# Editing a minibinder against a PTS EIIA type-4 domain

The target is a PTS EIIA type-4 domain-containing protein from a Gemmatimonadaceae bacterium, and its sequence may cover just one domain. Every structure and binding outcome here is a computed prediction, with no experiment behind it.

Target sequence: MSDMEGRPLALVIGHKDFASGIVSAVIAITGRADLFRTASNYGLDTRAAEALVRDAIADGVVIVFTDLPAGSTTMAARRAQRDHPEVTVVTGVSLPVLLDYAFATPGTEHAADAAVEKGRAAMMVARGTVRAD

Starting binder, 80 residues: MKQEEFMSYLLSVLLKELGELKGDDKEIDELALKDSEGNEYYVAVADGGPITGTDSEKGLEMLEKIRKIVEKEVEEWKKQ

In silico complex, binder last:
């Protein structure tokens, strides 16, 4: 999902290489390099991390995915959201969430909710079986 | 008790039990706290339970204290 200048409409922000790593997997699976802008809080204080989010919003980002709900990346996104209540924040993102969101129709009212539900549903414990014979 | 009320209660417990801490920010589902040295701590309560974090190596001992209180309080809040 990108605007008419080819800029991504979604940001992934995380600690260290989280965002670039998870988006590299999106690119590998979809062949699309234009879906997600990435940012890292590495070496940044909280004000600088917030500025990264605000810059992305100014460039047209409408949804921010963060690596953890309890952390500087989420707080940076939530602080920026105060001035931009139309922007959605999704915390604790997983690869299935990004993949489902990548194929959502732009402007779909519940695209973020649907992606989160798919991501939650993708998490399961697959137990081995013990043969009783 | 609704989550917004619980988060306000949880903040009050943390400030009472850990007198070094000050509240820094609050959302309906997340808290931010600081200590006297400026280290930052975060608490979120998601559907799967509480999550706590800090970006400060010097804050790891305080984070453990926060985690224990939060886990206890969330467990009591959600107990059936």

The binder lays its strands over the target's P69, A70 and G71 loop and the adjoining helix. Binder A44 and I51 rest against target P69 and A70, binder Y42 covers target A70, G71, S72 and M75, and binder E30 also meets M75.

Polar contacts flank this patch. Binder D24, D25, E27 and D29 form salt bridges with the target's cluster of R78, R79 and R82. Binder D55 hydrogen-bonds to target H15 and S72, and binder D47 pairs with target R120.

Each round edits the baseline, the best binder so far.

## Round 1: A to V at position 32

Adding A to V at position 32 to the binder is expected to make binding weaker. A32, on the second strand, only grazes target M75, and with valine the complex cannot be modeled reliably. The branched side chain may need more room than this spot offers. The baseline stays.

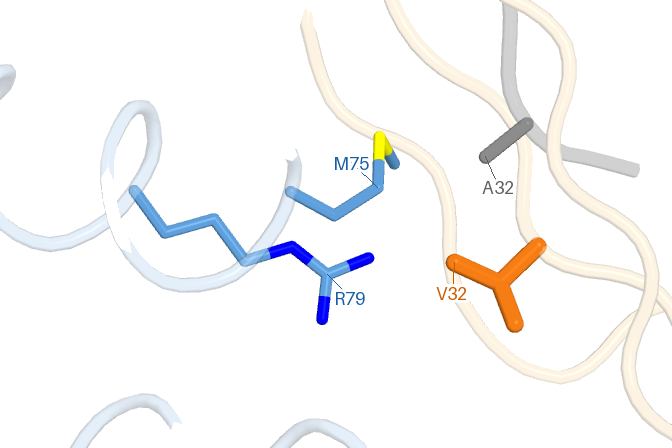
A to V at position 32 near target M75 and R79, with the old side chain gray, the new one orange and target residues blue. Only one of the repeated predictions is pictured each time, with dashes for its possible hydrogen bonds; the discussion ignores those that don't recur across predictions.

## Round 2: Y to G at position 42, V to A at position 43

The modeled complex suggests that these edits loosen binding relative to the baseline. Binder Y42 spreads its ring over target A70, G71, S72 and M75, while V43 just brushes A70. The variant has no dependable placement. Losing the ring is the likelier cause, though both edits strip side-chain bulk from the third strand. Neither is kept.

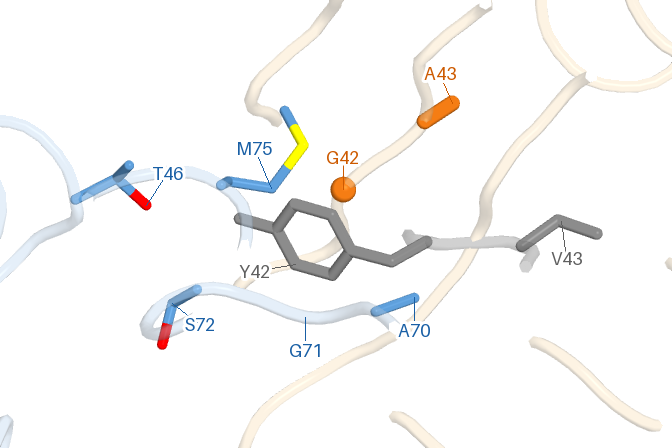
Y to G at position 42 and V to A at position 43, with target A70, G71, S72 and M75.

## Round 3: D to Y at position 55

As far as binding goes, D to Y at position 55 is predicted to be detrimental. The binder's loop aspartate hydrogen-bonds to target H15 and S72, whereas the tyrosine variant's docking is uncertain. A large ring probably cannot reproduce the geometry of a short carboxylate. D55 remains.

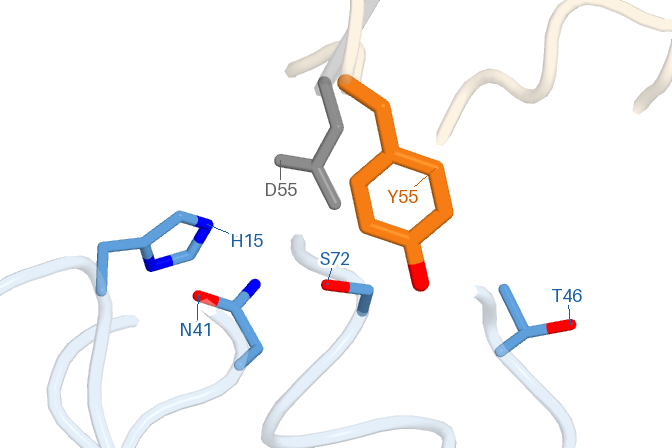
D to Y at position 55, laid onto the earlier pose, near target H15, N41 and S72.

## Round 4: I to E at position 51, D to R at position 55

The predicted effect of this pair is weaker binding, and no trustworthy complex emerges. Glutamate puts a charge where binder I51 meets the nonpolar target P69 and A70. Arginine replaces the hydrogen-bond acceptor facing target H15 and S72 with a long, positive donor. Either could be responsible, and both are dropped.

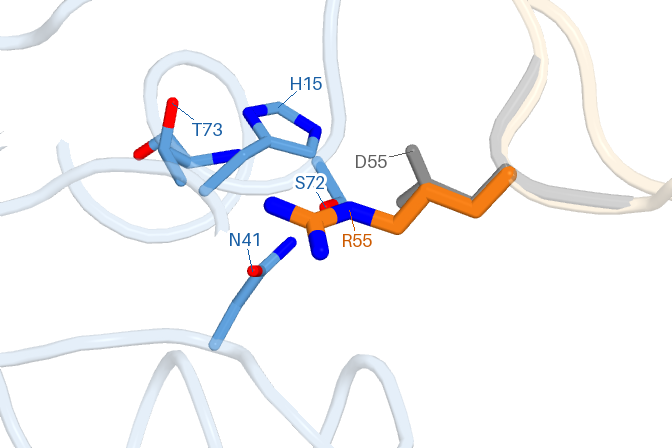
D to R at position 55, laid onto the earlier pose, near target H15, N41 and S72.

## Round 5: A to Y at position 32, T to I at position 52

These edits appear detrimental to predicted binding. Binder A32 and T52 make only glancing contact, with target M75 and A70 respectively, and the variant's placement is unresolved. Crowding at position 32 would agree with round 1, but isoleucine may contribute too. The baseline is unchanged.

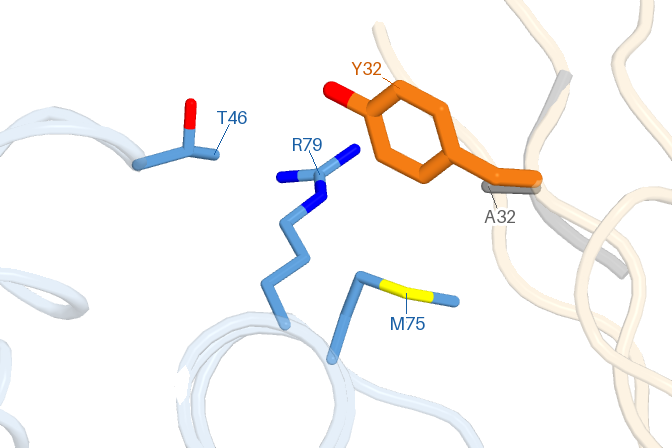
A to Y at position 32, laid onto the earlier pose, near target T46, M75 and R79.

## Round 6: D to E at position 29

Introducing D to E at position 29 is predicted to weaken binding. Binder D29 forms a salt bridge from its loop to target R78. Glutamate keeps the charge, yet the complex becomes uncertain, which suggests that side-chain length or aspartate's influence on loop shape also matters. D29 stays.

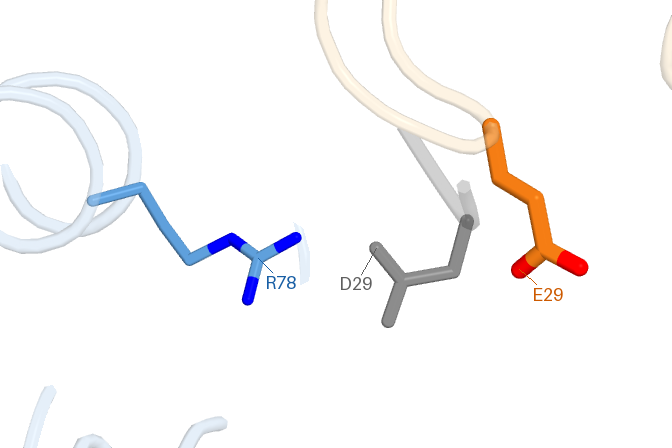
D to E at position 29, beside target R78.

## Round 7: D to R at position 29, A to G at position 44

Modeling suggests that this pair loosens binding compared with the baseline, and it gives no reliable arrangement. Arginine sets a positive charge where binder D29 pairs with target R78. Glycine removes the methyl group that binder A44 rests against target P69 and A70. Repulsion and lost packing are both plausible, and neither edit is retained.

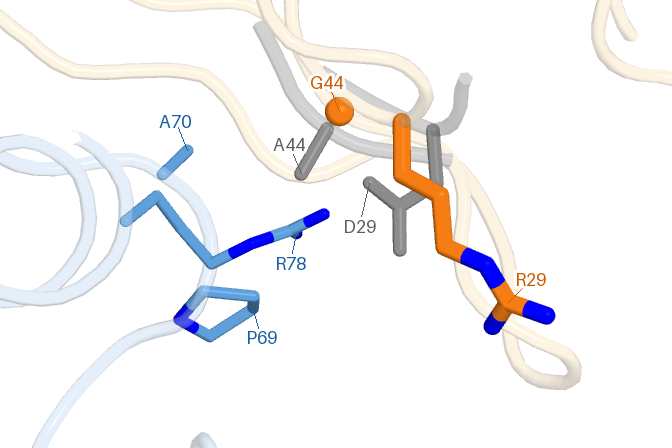
A to G at position 44 and D to R at position 29, laid onto the earlier pose, with target P69, A70 and R78.

## Round 8: E to L at position 30

For binding to the target, E to L at position 30 is predicted to be beneficial. On the binder's second strand, glutamate lies against target M75 without forming a salt bridge. Leucine keeps that contact and also reaches target R78. A hydrocarbon side chain probably suits methionine and the aliphatic stem of arginine better than an unpaired charge does. L30 enters the baseline.

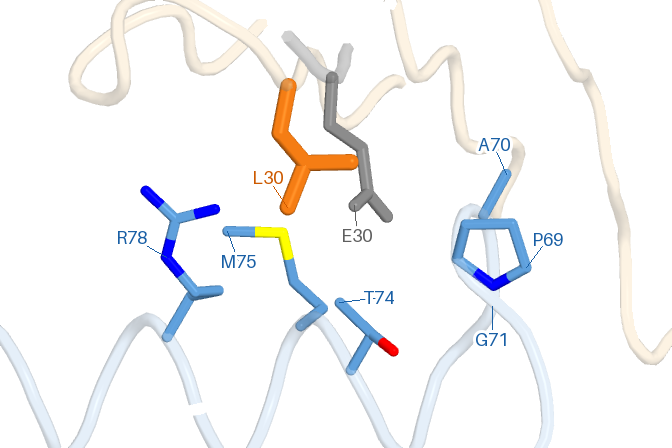
E to L at position 30, with target A70, T74, M75 and R78.

## Round 9: Y to F at position 42, G to S at position 53

The expected effect of these edits is stronger binding. Phenylalanine covers the same target A70, G71, S72 and M75 as tyrosine, so the hydroxyl seems dispensable. On the fourth strand, glycine only skims target A70, while serine hydrogen-bonds to its backbone.

Elsewhere, binder L30 gains contact with target A70 and T74, and binder E40 gains a hydrogen bond to the backbone of target T46. The improvement cannot be assigned to one edit, and both are carried forward.

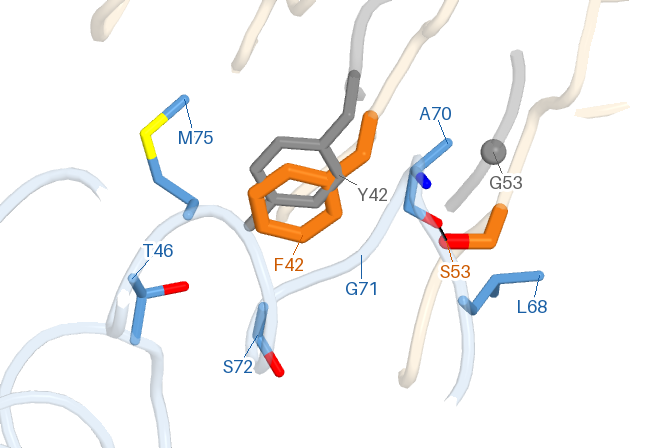
Y to F at position 42 and G to S at position 53, with target T46, A70, G71, S72 and M75.

## Round 10: A to S at position 44

A to S at position 44 appears strongly detrimental to predicted binding. Alanine sits against target P69 and A70, and serine leaves the binder without a convincing placement. The added hydroxyl may be costly to bury against this nonpolar surface. A44 is retained.

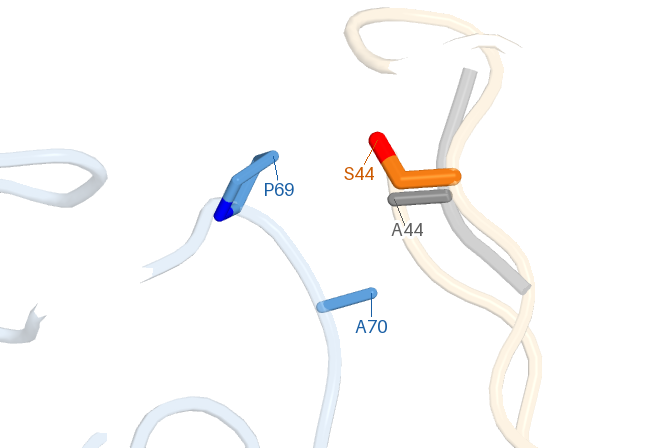
A to S at position 44, facing target P69 and A70.

## Round 11: D to Q at position 29, F to Q at position 42

Adding these two glutamines is expected to make binding much weaker, and the resulting complex is unreliable. One neutralizes the binder's partner for target R78. The other puts a flexible, polar amide in place of the ring covering target A70, G71, S72 and M75. Their effects cannot be separated, and both are discarded.

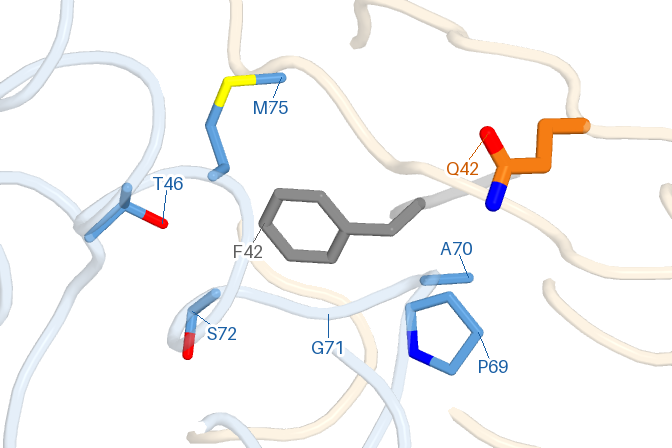
F to Q at position 42, laid onto the earlier pose, with target A70, G71, S72 and M75.

## Round 12: E to I at position 40, F to D at position 42

The modeling suggests that this pair greatly loosens binding versus the baseline. Binder E40 hydrogen-bonds to target T46, including its backbone, which an isoleucine side chain cannot do. Aspartate brings a charge to the largely nonpolar patch under binder F42. No clear binding mode remains, and either change could explain that. The baseline holds.

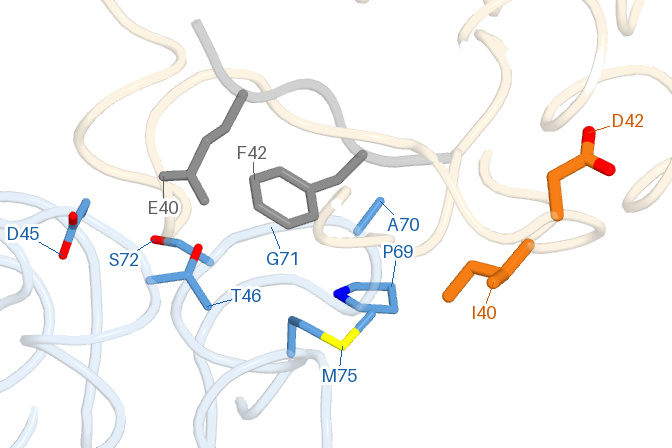
F to D at position 42 and E to I at position 40, laid onto the earlier pose, with target T46, A70, G71 and M75.

## Round 13: D to Y at position 24, I to L at position 51

In terms of binding, these edits are predicted to be highly detrimental, with no credible docking. Tyrosine removes the charge behind binder D24's salt bridge to target R79. Leucine stays hydrophobic but changes the branching beside target P69 and A70. The lost charge is the more obvious suspect, though it is not tested alone. Neither edit stays.

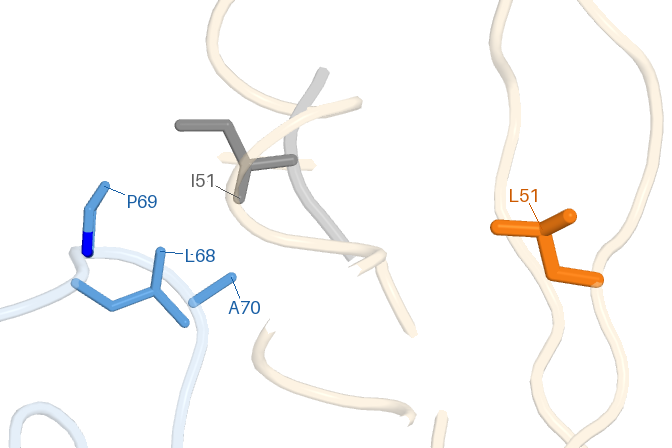
I to L at position 51, laid onto the earlier pose, near target L68, P69 and A70.

## Round 14: I to D at position 28, I to Y at position 51

The predicted effect of this pair is that binding gets stronger. Binder position 28, in a loop, has no lasting target contact before or after. At position 51, isoleucine meets target P69 and A70, whereas tyrosine meets only P69.

The contacts do not explain the gain. Aromatic rings often sit well against proline, and aspartate might help by replacing an exposed hydrophobic group or adding charge near the target's arginines. Both edits join the baseline.

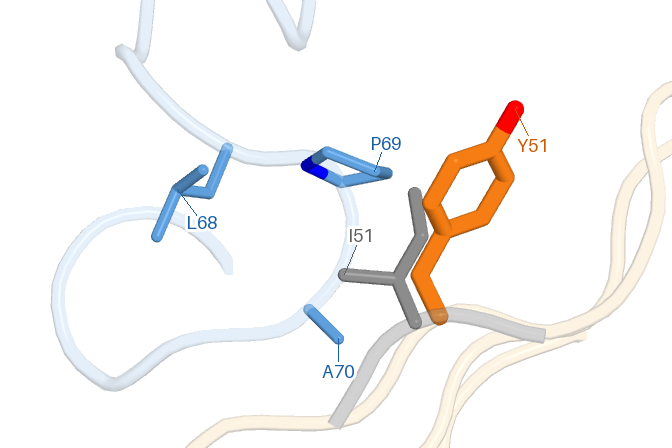
I to Y at position 51, with target L68, P69 and A70.

## Round 15: F to L at position 42

F to L at position 42 appears detrimental to modeled binding. Leucine still reaches target A70, G71 and M75 but loses S72, and binder E40 loses its hydrogen bond to the backbone of target T46. Hydrophobicity alone seems insufficient, and a broad, flat ring probably fills this site better. F42 stays.

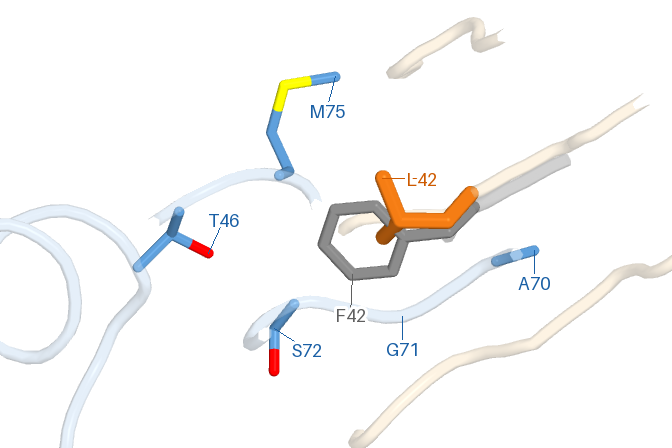
F to L at position 42, with target T46, A70, G71, S72 and M75.

## Round 16: D to E at position 25

Putting D to E at position 25 into the binder is expected to make binding weaker. Glutamate preserves this first-strand residue's salt bridges to target R79 and R82 and its contact with M75. However, it no longer nestles against R79, and binder L30 loses target T74. The longer side chain may disturb the local fit, so D25 remains.

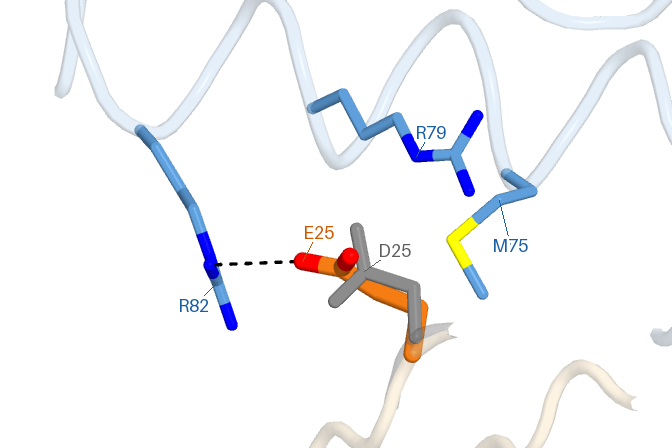
D to E at position 25, with target M75, R79 and R82.

## Round 17: A to T at position 44

The modeled complex suggests that A to T at position 44 loosens binding sharply against the baseline. Threonine keeps alanine's contacts with target P69 and A70. Binder Y51 gains target L68 and A70, while binder L30 loses target T74.

These shifts hardly account for so large a drop. As with serine, a hydroxyl in a tight, nonpolar spot may be the cost. The edit is dropped.

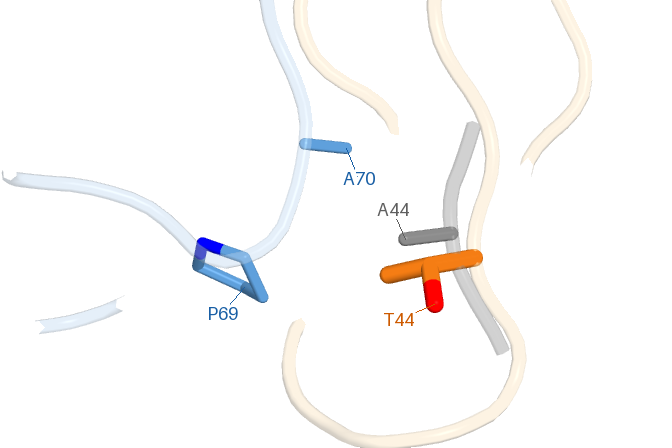
A to T at position 44, facing target P69 and A70.

## Round 18: A to I at position 32, F to Q at position 42

As far as binding goes, this pair is predicted to be severely detrimental, and the binder's position becomes uncertain. Binder A32 now rests against target M75, where isoleucine may be too bulky. Glutamine again removes the ring over target A70, G71, S72 and M75. Both readings fit earlier rounds, but neither is isolated here. The baseline stands.

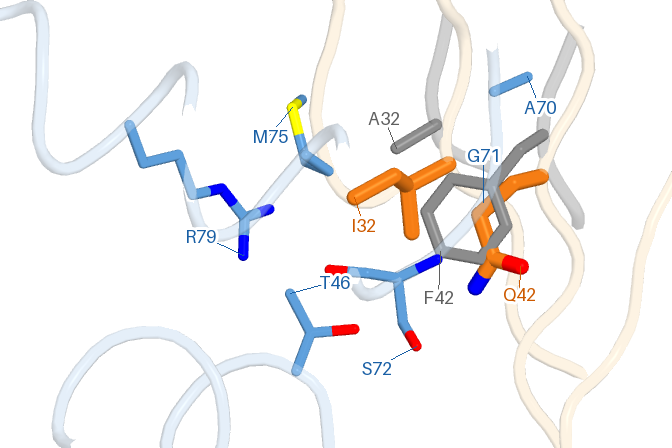
F to Q at position 42 and A to I at position 32, laid onto the earlier pose, with target A70, G71, S72, M75 and R79.

## The final design

The best design comes from round 14 and carries D28, L30, F42, Y51 and S53. It is predicted to bind far better than the start, with a confidently modeled interface.

Final sequence: MKQEEFMSYLLSVLLKELGELKGDDKEDDLLALKDSEGNEYFVAVADGGPYTSTDSEKGLEMLEKIRKIVEKEVEEWKKQ

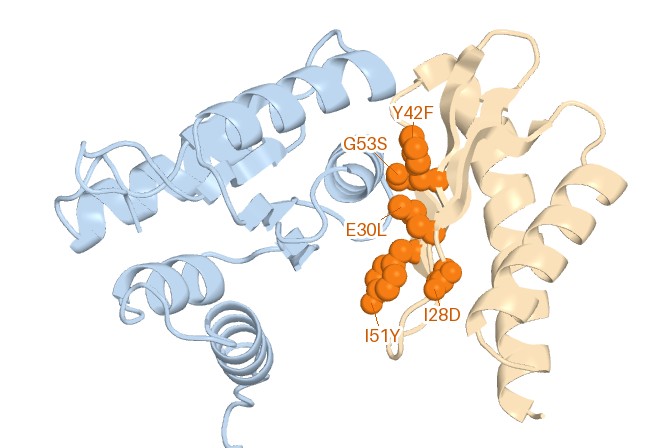
The final complex, with the target pale blue, the binder pale orange and side chains that differ from the start as orange spheres.

## What this target wants

The predictions favor a closely fitted nonpolar center. Binder position 42 does best with an aromatic ring over target A70, G71, S72 and M75, and position 30 with leucine against target A70, T74 and M75. Positions 32 and 44 favor alanine, facing target M75 and the P69 and A70 pair respectively. Tyrosine at 51 is compatible with target P69, though its benefit is not separated from that of binder D28.

Around this center, the predictions favor acidic binder residues at 24, 25, 27 and 29, facing target R78, R79 and R82. The best design also has hydrogen bonds from binder E40 to target T46, binder S53 to the backbone of target A70, binder D55 to target H15, N41 and S72, and the backbone of binder K26 to target R82.

The modeled outcomes argue against enlarging binder position 32, adding a hydroxyl at 44, giving up the ring at 42 or putting a bulky residue at 55. They also disfavor lengthening aspartate to glutamate at 25 or 29, where matching the target's charge seems to work best with the shorter side chain.